# Fitting an antibody Fv to an SbtR-like C-terminal domain, one variant at a time

The target is the SbtR-like C-terminal domain of a transcriptional regulator from *Virgisporangium aliadipatigenens*, possibly one domain of a longer protein. The binder is an antibody Fv: a heavy chain (H:) and a light chain (L:), numbered sequentially along each chain.

Target sequence: MEADMTGQLEQLTSDVVALTKERDAGKALGDFFVKLVLHHPEEATFAASGEDSSLRQALAVLLQRAQRGGTMRKDIGVDDLLLLAVGAVAAVGHAGEDESARRRTVTVFRDGLKGRRLSRGR

The site is mostly helical. One helix offers Val17, Thr20 and Lys21, and another runs from Ser54 to Gly69, with Gln57, Ala58, Ala60 and Val61 beside the basic Arg65 and Arg68. Loops add Asp52, Lys74, Asp75, Ile76 and Arg120. The binder therefore meets a small greasy patch with charged residues around it.

Starting binder, heavy then light chain: VH: EVQLVESGGGLVQPGGSLRLSCAASGFTLSKYFIHWVRQAPGKGLEWVASIFKNLNLEYYADSVKGRFTISADTSKNTAYLQMNSLRAEDTAVYYCARDTEFPSGRPYIGLAYWGQGTLVTVSS VL: DIQMTQSPSSLSASVGDRVTITCRASQSINDDLAWYQQKPGKAPKLLIYSVDTLQSGVPSRFSGSRSGTDFTLTISSLQPEDFATYYCQQGDGDPDSATFGQGTKVEIK

Backbone model:
Amino acid sequence: MEADMTGQLEQLTSDVVALTKERDAGKALGDFFVKLVLHHPEEATFAASGEDSSLRQALAVLLQRAQRGGTMRKDIGVDDLLLLAVGAVAAVGHAGEDESARRRTVTVFRDGLKGRRLSRGR
Amino acid sequence: EVQLVESGGGLVQPGGSLRLSCAASGFTLSKYFIHWVRQAPGKGLEWVASIFKNLNLEYYADSVKGRFTISADTSKNTAYLQMNSLRAEDTAVYYCARDTEFPSGRPYIGLAYWGQGTLVTVSS
Amino acid sequence: DIQMTQSPSSLSASVGDRVTITCRASQSINDDLAWYQQKPGKAPKLLIYSVDTLQSGVPSRFSGSRSGTDFTLTISSLQPEDFATYYCQQGDGDPDSATFGQGTKVEIK
Repeated sequence: MEADMTGQLEQLTSDVVALTKERDAGKALGDFFVKLVLHHPEEATFAASGEDSSLRQALAVLLQRAQRGGTMRKDIGVDDLLLLAVGAVAAVGHAGEDESARRRTVTVFRDGLKGRRLSRGR
Repeated sequence: EVQLVESGGGLVQPGGSLRLSCAASGFTLSKYFIHWVRQAPGKGLEWVASIFKNLNLEYYADSVKGRFTISADTSKNTAYLQMNSLRAEDTAVYYCARDTEFPSGRPYIGLAYWGQGTLVTVSS
Repeated sequence: DIQMTQSPSSLSASVGDRVTITCRASQSINDDLAWYQQKPGKAPKLLIYSVDTLQSGVPSRFSGSRSGTDFTLTISSLQPEDFATYYCQQGDGDPDSATFGQGTKVEIK
């Protein structure tokens, strides 16, 4: 269990570090959020509980790049992002085997990351 | 208490090389962005390079890309700036600096901690 | 590259004056803007980060604000220890590169 989790966390961290170099950081973050919720729910829960994991650090960098690009809301931090991921994992779990409901659900959570640009308003 | 101490500055000829060190104490260097910022005599501040060692992230100003390499040694809690192909315009006081706090979801929120600087003079 | 244009390059003021320094970004940036004070022979000192958040130990006479791509540092009542050069800075170390403004020297009138 721990060895399998560790390998998955290392791969996810490497993936996020590569995404920090993408031109469209907002799309990269959104796509990763969907992947994390649908395919890596245990790793999402672990990262949300971890105080200072490499995955959490990499997500913080990607989130900041997405916010700089103006496509992601600026009033959240990486802790909020991970809380939303865990919430989405739980919500998707209630859809069972209904793949369209699972995808609709995670897409709504992902789109909520974009939200209204609060710094423009005040 | 957070402290940064630069060393390794000196006089060097154009085309030469020099390595600067930034020894950190009071925090684990690899868990923060560490920056090099320089100031030519009588001029303003210029960002040079940054590193986040835990994620192997490195960034360079266009003026130094291909000539300078930032690195860090976690066992010595020290960052380095390897400067090659030095030019007269690289003459400056070189500071190392750390941001205020990383884990708020922003890797950079201001440079709260600075060393006292080390002078690099590139002259024939 | 994002360029930060700071104005004025210098100003003369008296103790008690209200002083305003402006930085303009060449394109839209996040709230990743900081202000620094530097005295001769010393390292810069962080005053304000995230546009308007005072660093610990910085007097409340310092404040920051934003209007679009224009960022402002205000000293509400200039004190003798405030005669220095001030720099703005945007960004972090990613591909958009961090940049400083060219500085504003605040001198005694």

The structures here are modelled, and each variant's effect comes from comparing interface scores given by a structure predictor; nothing was measured in a lab.

## 1. H:Ser104Arg/L:Asp32Thr

H:Ser104, in CDR-H3, has no steady contact with the target. L:Asp32, in CDR-L1, only grazes the target's Arg68. The first replacement adds a long positive side chain, and the second removes a negative charge.

H:Ser104Arg/L:Asp32Thr may render the binder about as potent at binding the target as the current lead, so the starting design stays in place. H:Arg104 makes slight contact with the target's Arg56, and L:Thr32 finds no steady partner. One basic residue near another has little to offer, which may be why nothing is gained.

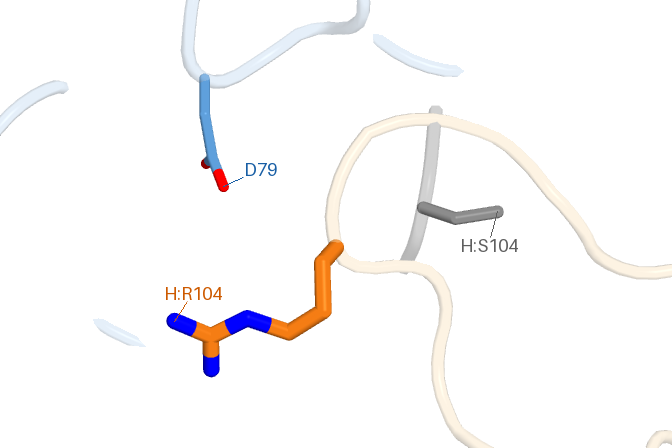
Close-up of H:Ser104Arg near the target's Asp79, with the old side chain in gray, the new one in orange and the target residue in blue. Here and below, any dashes link polar atoms that lie close in one sampled model; the description keeps to bonds found in a majority of the models.

## 2. H:Lys31Arg/H:Leu57Trp

H:Lys31, in CDR-H1, forms a salt bridge with the target's Asp52. H:Leu57, in CDR-H2, packs against Val61. The replacements keep the positive charge at 31 and put a much larger aromatic at 57.

Let's talk about H:Lys31Arg/H:Leu57Trp. It is predicted to hurt binding to the target badly, and the lead is unchanged. The model finds no trustworthy pose, so there are no new contacts to read. Tryptophan's bulk may be too much at 57, but the pair was only tried together.

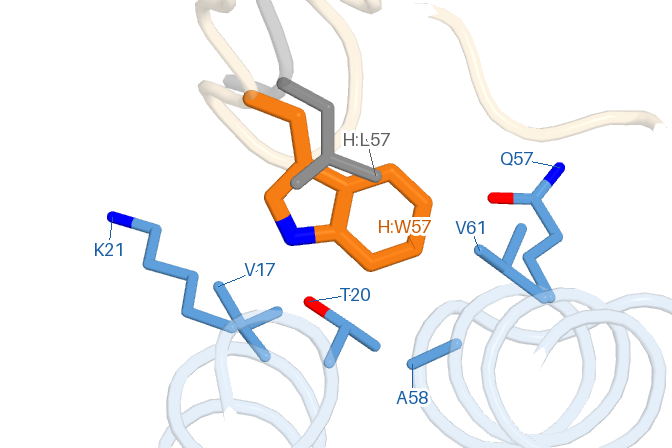
Close-up of H:Leu57Trp, with the target's Val17, Thr20, Lys21, Gln57, Ala58 and Val61.

## 3. H:Ile109Asp

H:Ile109 sits late in CDR-H3 and has no steady contact with the target. The replacement swaps a greasy side chain for an acidic one.

The complex formed by the target and the binder bearing H:Ile109Asp is likely tighter than with the current lead, and this variant becomes the new lead. H:Asp109 itself still shows no steady contact. Next to it, the H:Tyr108 side chain now hydrogen-bonds to the backbone of Arg68 and packs on that residue, while L:Asn30 packs on Lys74. A negative charge may simply suit this basic neighborhood better than isoleucine does.

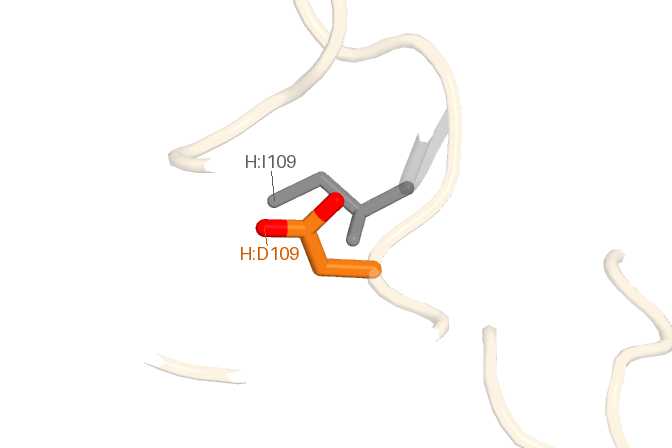
Close-up of H:Ile109Asp, where no target residue is close enough to be drawn.

## 4. H:Phe102Ile

H:Phe102, in CDR-H3, packs on the target's Ala60, Val61 and Gln64. Isoleucine is still hydrophobic, but smaller and not aromatic.

H:Phe102Ile may render the binder less potent at binding the target than the current lead, so Phe102 stays. H:Ile102 only skims Ala60 and Gln64, and the H:Tyr108 hydrogen bond to Arg68 is lost too. The likely reason is the lost ring surface.

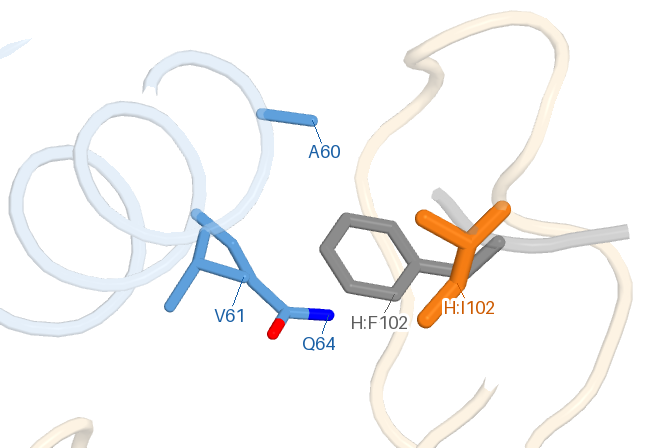
Close-up of H:Phe102Ile, with the target's Ala60, Val61 and Gln64.

## 5. H:Pro103Leu/L:Asp32Asn/L:Gly91Phe

H:Pro103 lightly touches the target's Ala60 and Val78. L:Asp32 has a salt bridge with Arg68, and L:Gly91, in CDR-L3, hydrogen-bonds to Arg68 through its backbone.

Let's talk about H:Pro103Leu/L:Asp32Asn/L:Gly91Phe. It is predicted to help binding to the target, and all three replacements carry forward. H:Leu103 packs on Gln57 and makes a backbone hydrogen bond to Arg56. L:Asn32 hydrogen-bonds to Lys74 and to the backbone of Arg68, and L:Phe91 packs on Arg68. The larger side chains at H:103 and L:91 may add useful surface, though the three effects can't be separated.

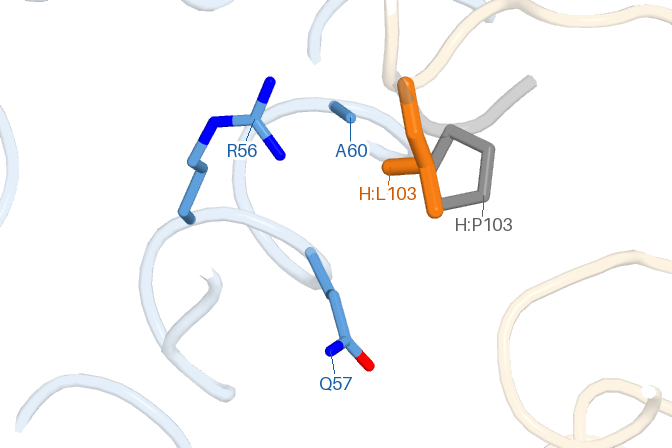
Close-up of H:Pro103Leu, with the target's Arg56, Gln57 and Ala60.

## 6. H:Leu57Ile

H:Leu57 now packs on the target's Val17. Isoleucine has the same size and greasiness, with its branch closer to the backbone.

The complex formed by the target and the binder bearing H:Leu57Ile is likely looser than with the current lead, which keeps its leucine. H:Ile57 still packs on Val17, so the contacts don't explain the loss.

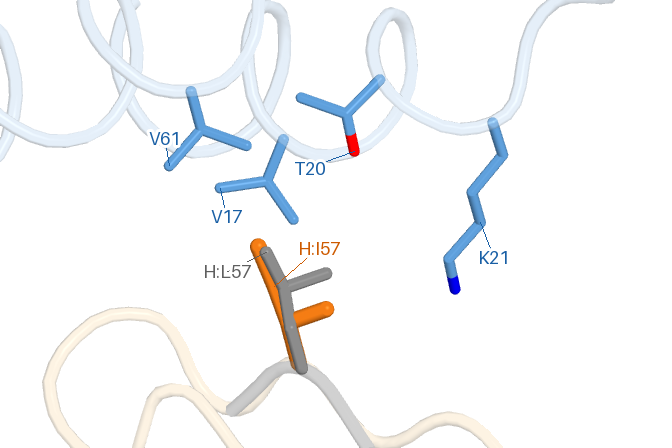
Close-up of H:Leu57Ile, with the target's Val17, Thr20, Lys21 and Val61.

## 7. H:Leu55Tyr/H:Arg106Asp

H:Leu55, in CDR-H2, packs on the target's Val17, Gln57 and Ala58. H:Arg106, in CDR-H3, packs on Asp75 and Ile76. One replacement brings in a larger, partly polar ring, and the other reverses a charge.

H:Leu55Tyr/H:Arg106Asp may render the binder far less potent at binding the target than the current lead, and neither replacement is kept. No pose is reliable enough to show new contacts. An acid facing the target's Asp75 would be expected to repel it, but the share of each replacement is unknown.

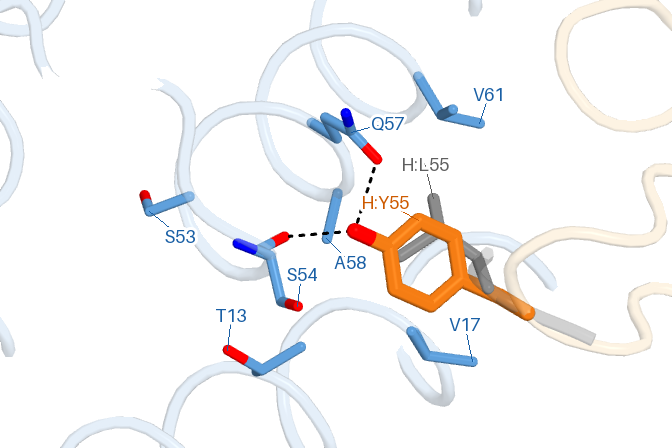
Close-up of H:Leu55Tyr from this pair, with the target's Thr13, Val17, Ser53, Ser54, Gln57, Ala58 and Val61.

## 8. H:Phe33Tyr/H:Gly105Leu

H:Phe33, in CDR-H1, packs on the target's Val61. H:Gly105, in CDR-H3, just reaches Gly77. The replacements add a hydroxyl at 33 and a greasy side chain at 105.

Let's talk about H:Phe33Tyr/H:Gly105Leu. It is predicted to hurt binding to the target, and the lead stands. H:Tyr33 has only weak contact with Val61 and Gln64, H:Leu105 gets no further than the glycine did, and H:Leu103 loses its backbone hydrogen bond to Arg56. A polar hydroxyl near Val61 may be part of the cause.

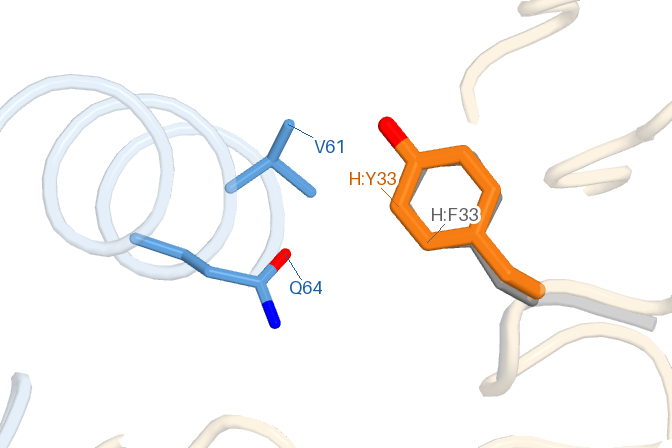
Close-up of H:Phe33Tyr, with the target's Val61 and Gln64.

## 9. H:Leu55Tyr/H:Ser104Asn

H:Leu55 has the same contacts as before, with Val17, Gln57 and Ala58. H:Ser104 lies lightly against the target's Arg56. Tyrosine returns at 55, this time with a modest polar change at 104.

The complex formed by the target and the binder bearing H:Leu55Tyr/H:Ser104Asn is likely much looser than with the current lead, which is retained. Again the model commits to no pose. Tyrosine may be too large or too polar for the spot leucine fills, though it has yet to be tried alone.

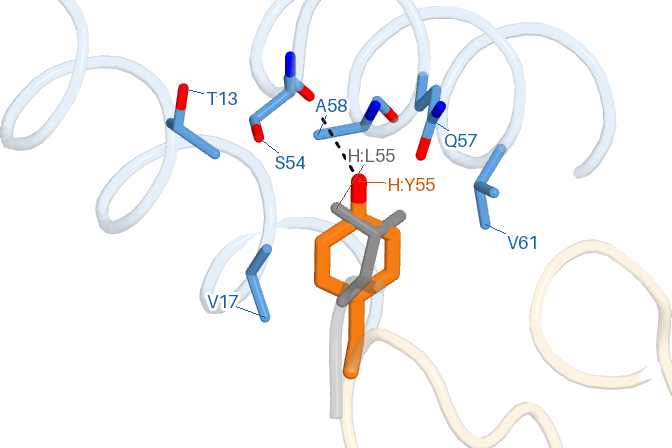
Close-up of H:Leu55Tyr from this pair, with the target's Thr13, Val17, Ser54, Gln57, Ala58 and Val61.

## 10. H:Arg106Pro/H:Ala112Asp

H:Arg106 packs on the target's Asp75 and Ile76. H:Ala112, at the far end of CDR-H3, has no steady contact with the target.

H:Arg106Pro/H:Ala112Asp may render the binder more potent at binding the target than the current lead, and it takes over as lead. H:Pro106 packs on the same two residues, and H:Asp112 touches nothing steadily. Elsewhere H:Leu57 shifts from Val17 to Val61, and the salt bridge from L:Asp52 to the target's Arg120 disappears. These contacts don't account for the gain.

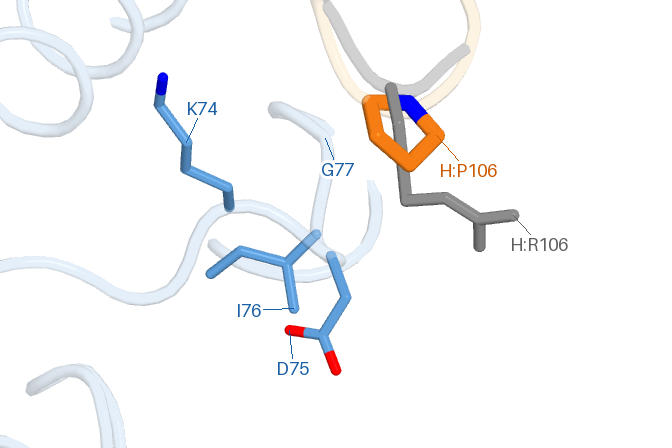
Close-up of H:Arg106Pro, with the target's Lys74, Asp75, Ile76 and Gly77.

## 11. H:Phe52Pro/L:Asp94Leu

H:Phe52, in CDR-H2, packs on the target's Gln57. L:Asp94, in CDR-L3, barely meets Arg65. One replacement removes an aromatic ring, the other a negative charge.

Let's talk about H:Phe52Pro/L:Asp94Leu. It is predicted to hurt binding to the target severely, so both are dropped. H:Pro52 packs on Val61 and L:Leu94 on Arg68, but the H:Lys31 salt bridge with Asp52 and the H:Asn54 hydrogen bond to Gln57 are gone. Proline's smaller surface may hold this region poorly, although the two changes aren't separated.

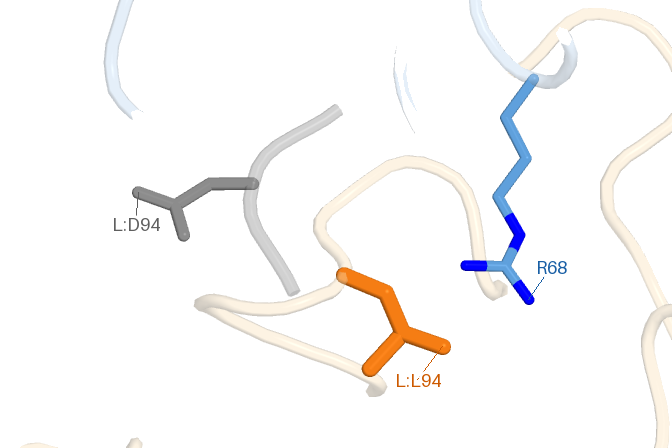
Close-up of L:Asp94Leu near the target's Arg68, with the old binder laid onto the new pose.

## 12. H:Leu55Tyr/H:Tyr59Arg/H:Leu103Trp

H:Leu55 still packs on Val17, Gln57 and Ala58. H:Tyr59, in CDR-H2, brushes the target's Thr20, Lys21 and Arg65. H:Leu103 packs on Gln57 and makes a backbone hydrogen bond to Arg56.

The complex formed by the target and the binder bearing H:Leu55Tyr/H:Tyr59Arg/H:Leu103Trp is likely far looser than with the current lead, which remains. H:Tyr55 does gain contacts here, packing on Val17, Thr20, Ala58 and Val61. Yet H:Arg59 sits near the like-charged Arg65, H:Trp103 no longer packs on Gln57, and the H:Lys31 salt bridge is lost. The like charges probably don't help, but no single replacement can be blamed.

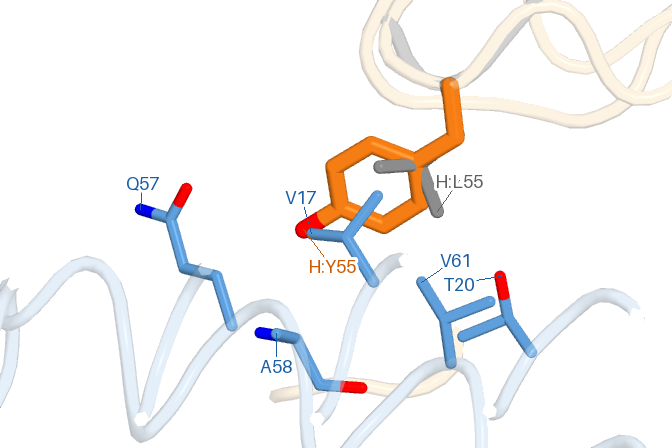
Close-up of H:Leu55Tyr with the old binder laid onto the new pose, and the target's Val17, Thr20, Gln57, Ala58 and Val61.

## 13. H:Phe52Trp/H:Ser104Arg

H:Phe52 packs on the target's Gln57, and H:Ser104 has no steady contact. The replacements enlarge the aromatic at 52 and bring arginine back to 104.

H:Phe52Trp/H:Ser104Arg may render the binder more potent at binding the target than the current lead, and it becomes the lead. H:Trp52 packs on Gln57 and Val61 and hydrogen-bonds to Gln57. H:Arg104 now forms a salt bridge with Asp52, despite the like charge of Arg56 nearby. Tryptophan's broader surface and the new opposite-charge pair may both contribute.

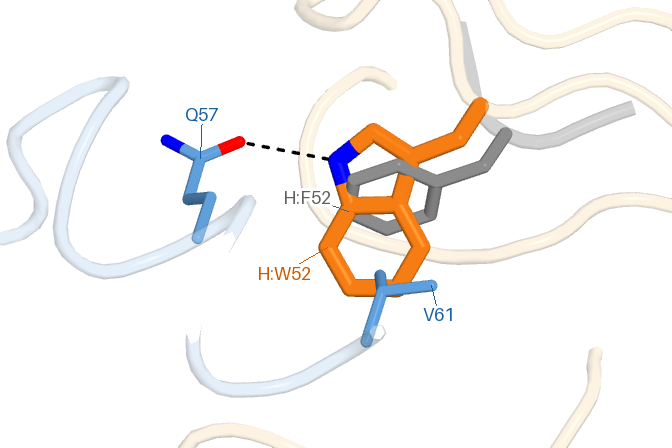
Close-up of H:Phe52Trp, with the target's Gln57 and Val61.

## 14. L:Phe91Arg/L:Asp96Arg

L:Phe91 lightly touches the target's Arg68. L:Asp96, also in CDR-L3, forms salt bridges with Arg65 and Arg68. Both replacements bring in positive charge.

Let's talk about L:Phe91Arg/L:Asp96Arg. It is predicted to hurt binding to the target by a wide margin, and the lead holds. L:Arg91 packs on Arg68 and makes a backbone hydrogen bond to it, but with like charges close together. L:Arg96 has no steady contact, so both salt bridges are lost. Adding positive charge beside two arginines is the probable problem.

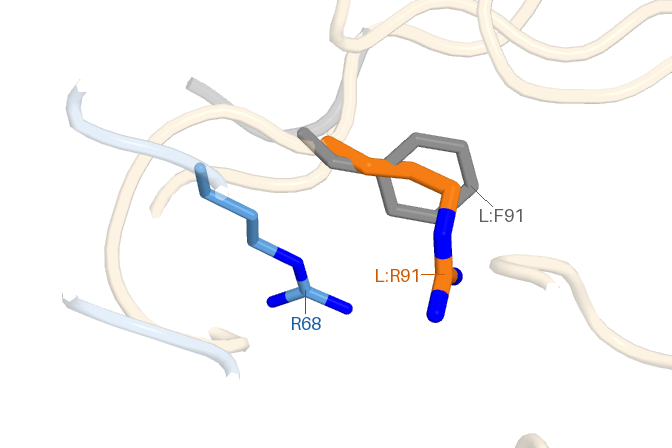
Close-up of L:Phe91Arg, with the target's Arg68.

## 15. H:Ser30His/H:Leu55Met/L:Ser50Trp

H:Ser30, in CDR-H1, slightly touches the target's Gln57. H:Leu55 packs on Val17, Gln57 and Ala58. L:Ser50, in CDR-L2, has no steady contact.

The complex formed by the target and the binder bearing H:Ser30His/H:Leu55Met/L:Ser50Trp is likely much looser than with the current lead, so none of the three is adopted. L:Trp50 packs on Lys74, but H:Met55 loses Val17, H:Phe33 loses Val61 and H:Trp52 loses its hydrogen bond to Gln57. Methionine's flexible chain may fill the greasy patch less well, though its partners may share the blame.

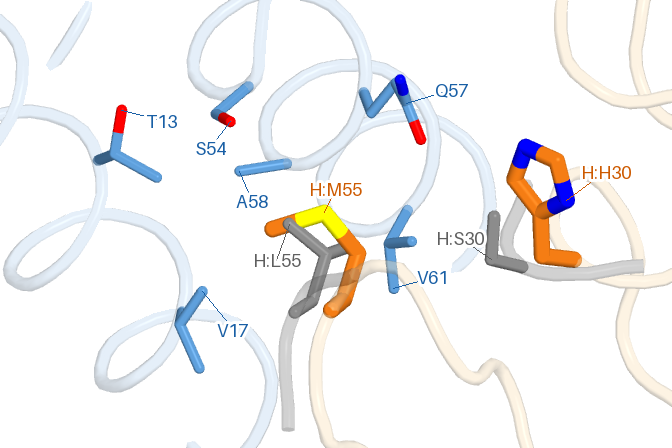
Close-up of H:Leu55Met and H:Ser30His, with the target's Thr13, Val17, Ser54, Gln57, Ala58 and Val61.

## What this target wants from a binder

The best design overall is the lead from variant 13, predicted to bind far better than the starting design. It carries H:Phe52Trp, H:Pro103Leu, H:Ser104Arg, H:Arg106Pro, H:Ile109Asp, H:Ala112Asp, L:Asp32Asn and L:Gly91Phe.

Final binder, heavy then light chain: VH: EVQLVESGGGLVQPGGSLRLSCAASGFTLSKYFIHWVRQAPGKGLEWVASIWKNLNLEYYADSVKGRFTISADTSKNTAYLQMNSLRAEDTAVYYCARDTEFLRGPPYDGLDYWGQGTLVTVSS VL: DIQMTQSPSSLSASVGDRVTITCRASQSINDNLAWYQQKPGKAPKLLIYSVDTLQSGVPSRFSGSRSGTDFTLTISSLQPEDFATYYCQQFDGDPDSATFGQGTKVEIK

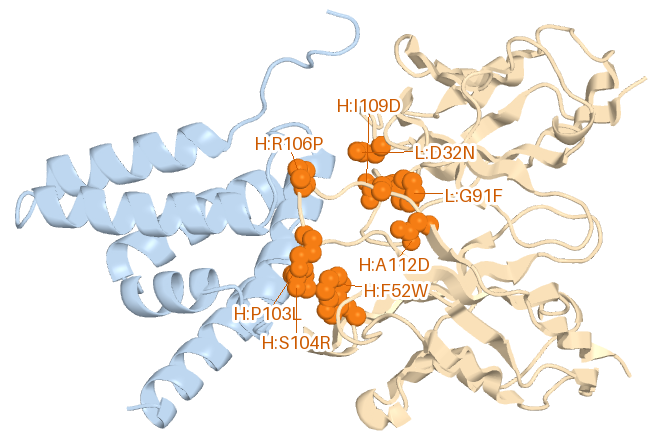
The whole final complex, with the target in pale blue, the binder in pale orange and the side chains that differ from the start as orange spheres.

The predictions favor a greasy, well-fitted heavy-chain center. Phenylalanine at H:102 is the clearest case, since isoleucine alone does worse. Leucine at H:57 also beats isoleucine alone. Leucine at H:55 looks best too: tyrosine fails in three combinations and methionine in one, though never alone. Phenylalanine at H:33 and a broad aromatic at H:52 fit the same picture, with the same caution about paired changes.

Around that center, charge should be complementary. H:Lys31 and H:Arg104 both pair with the target's Asp52, while L:Asp96 pairs with Arg65 and Arg68. H:Asp109 helps on its own and, in the final model, forms a salt bridge with Arg68. L:Asn32 adds hydrogen bonds to Arg68's backbone and to Lys74.

What the predictions advise against is extra positive charge facing Arg65 and Arg68, smaller or poorly fitting side chains against Val17, Ala60 and Val61, and changes that cost the Asp52 salt bridge or the hydrogen bonds to Gln57. Whether any of these designs binds in reality remains untested.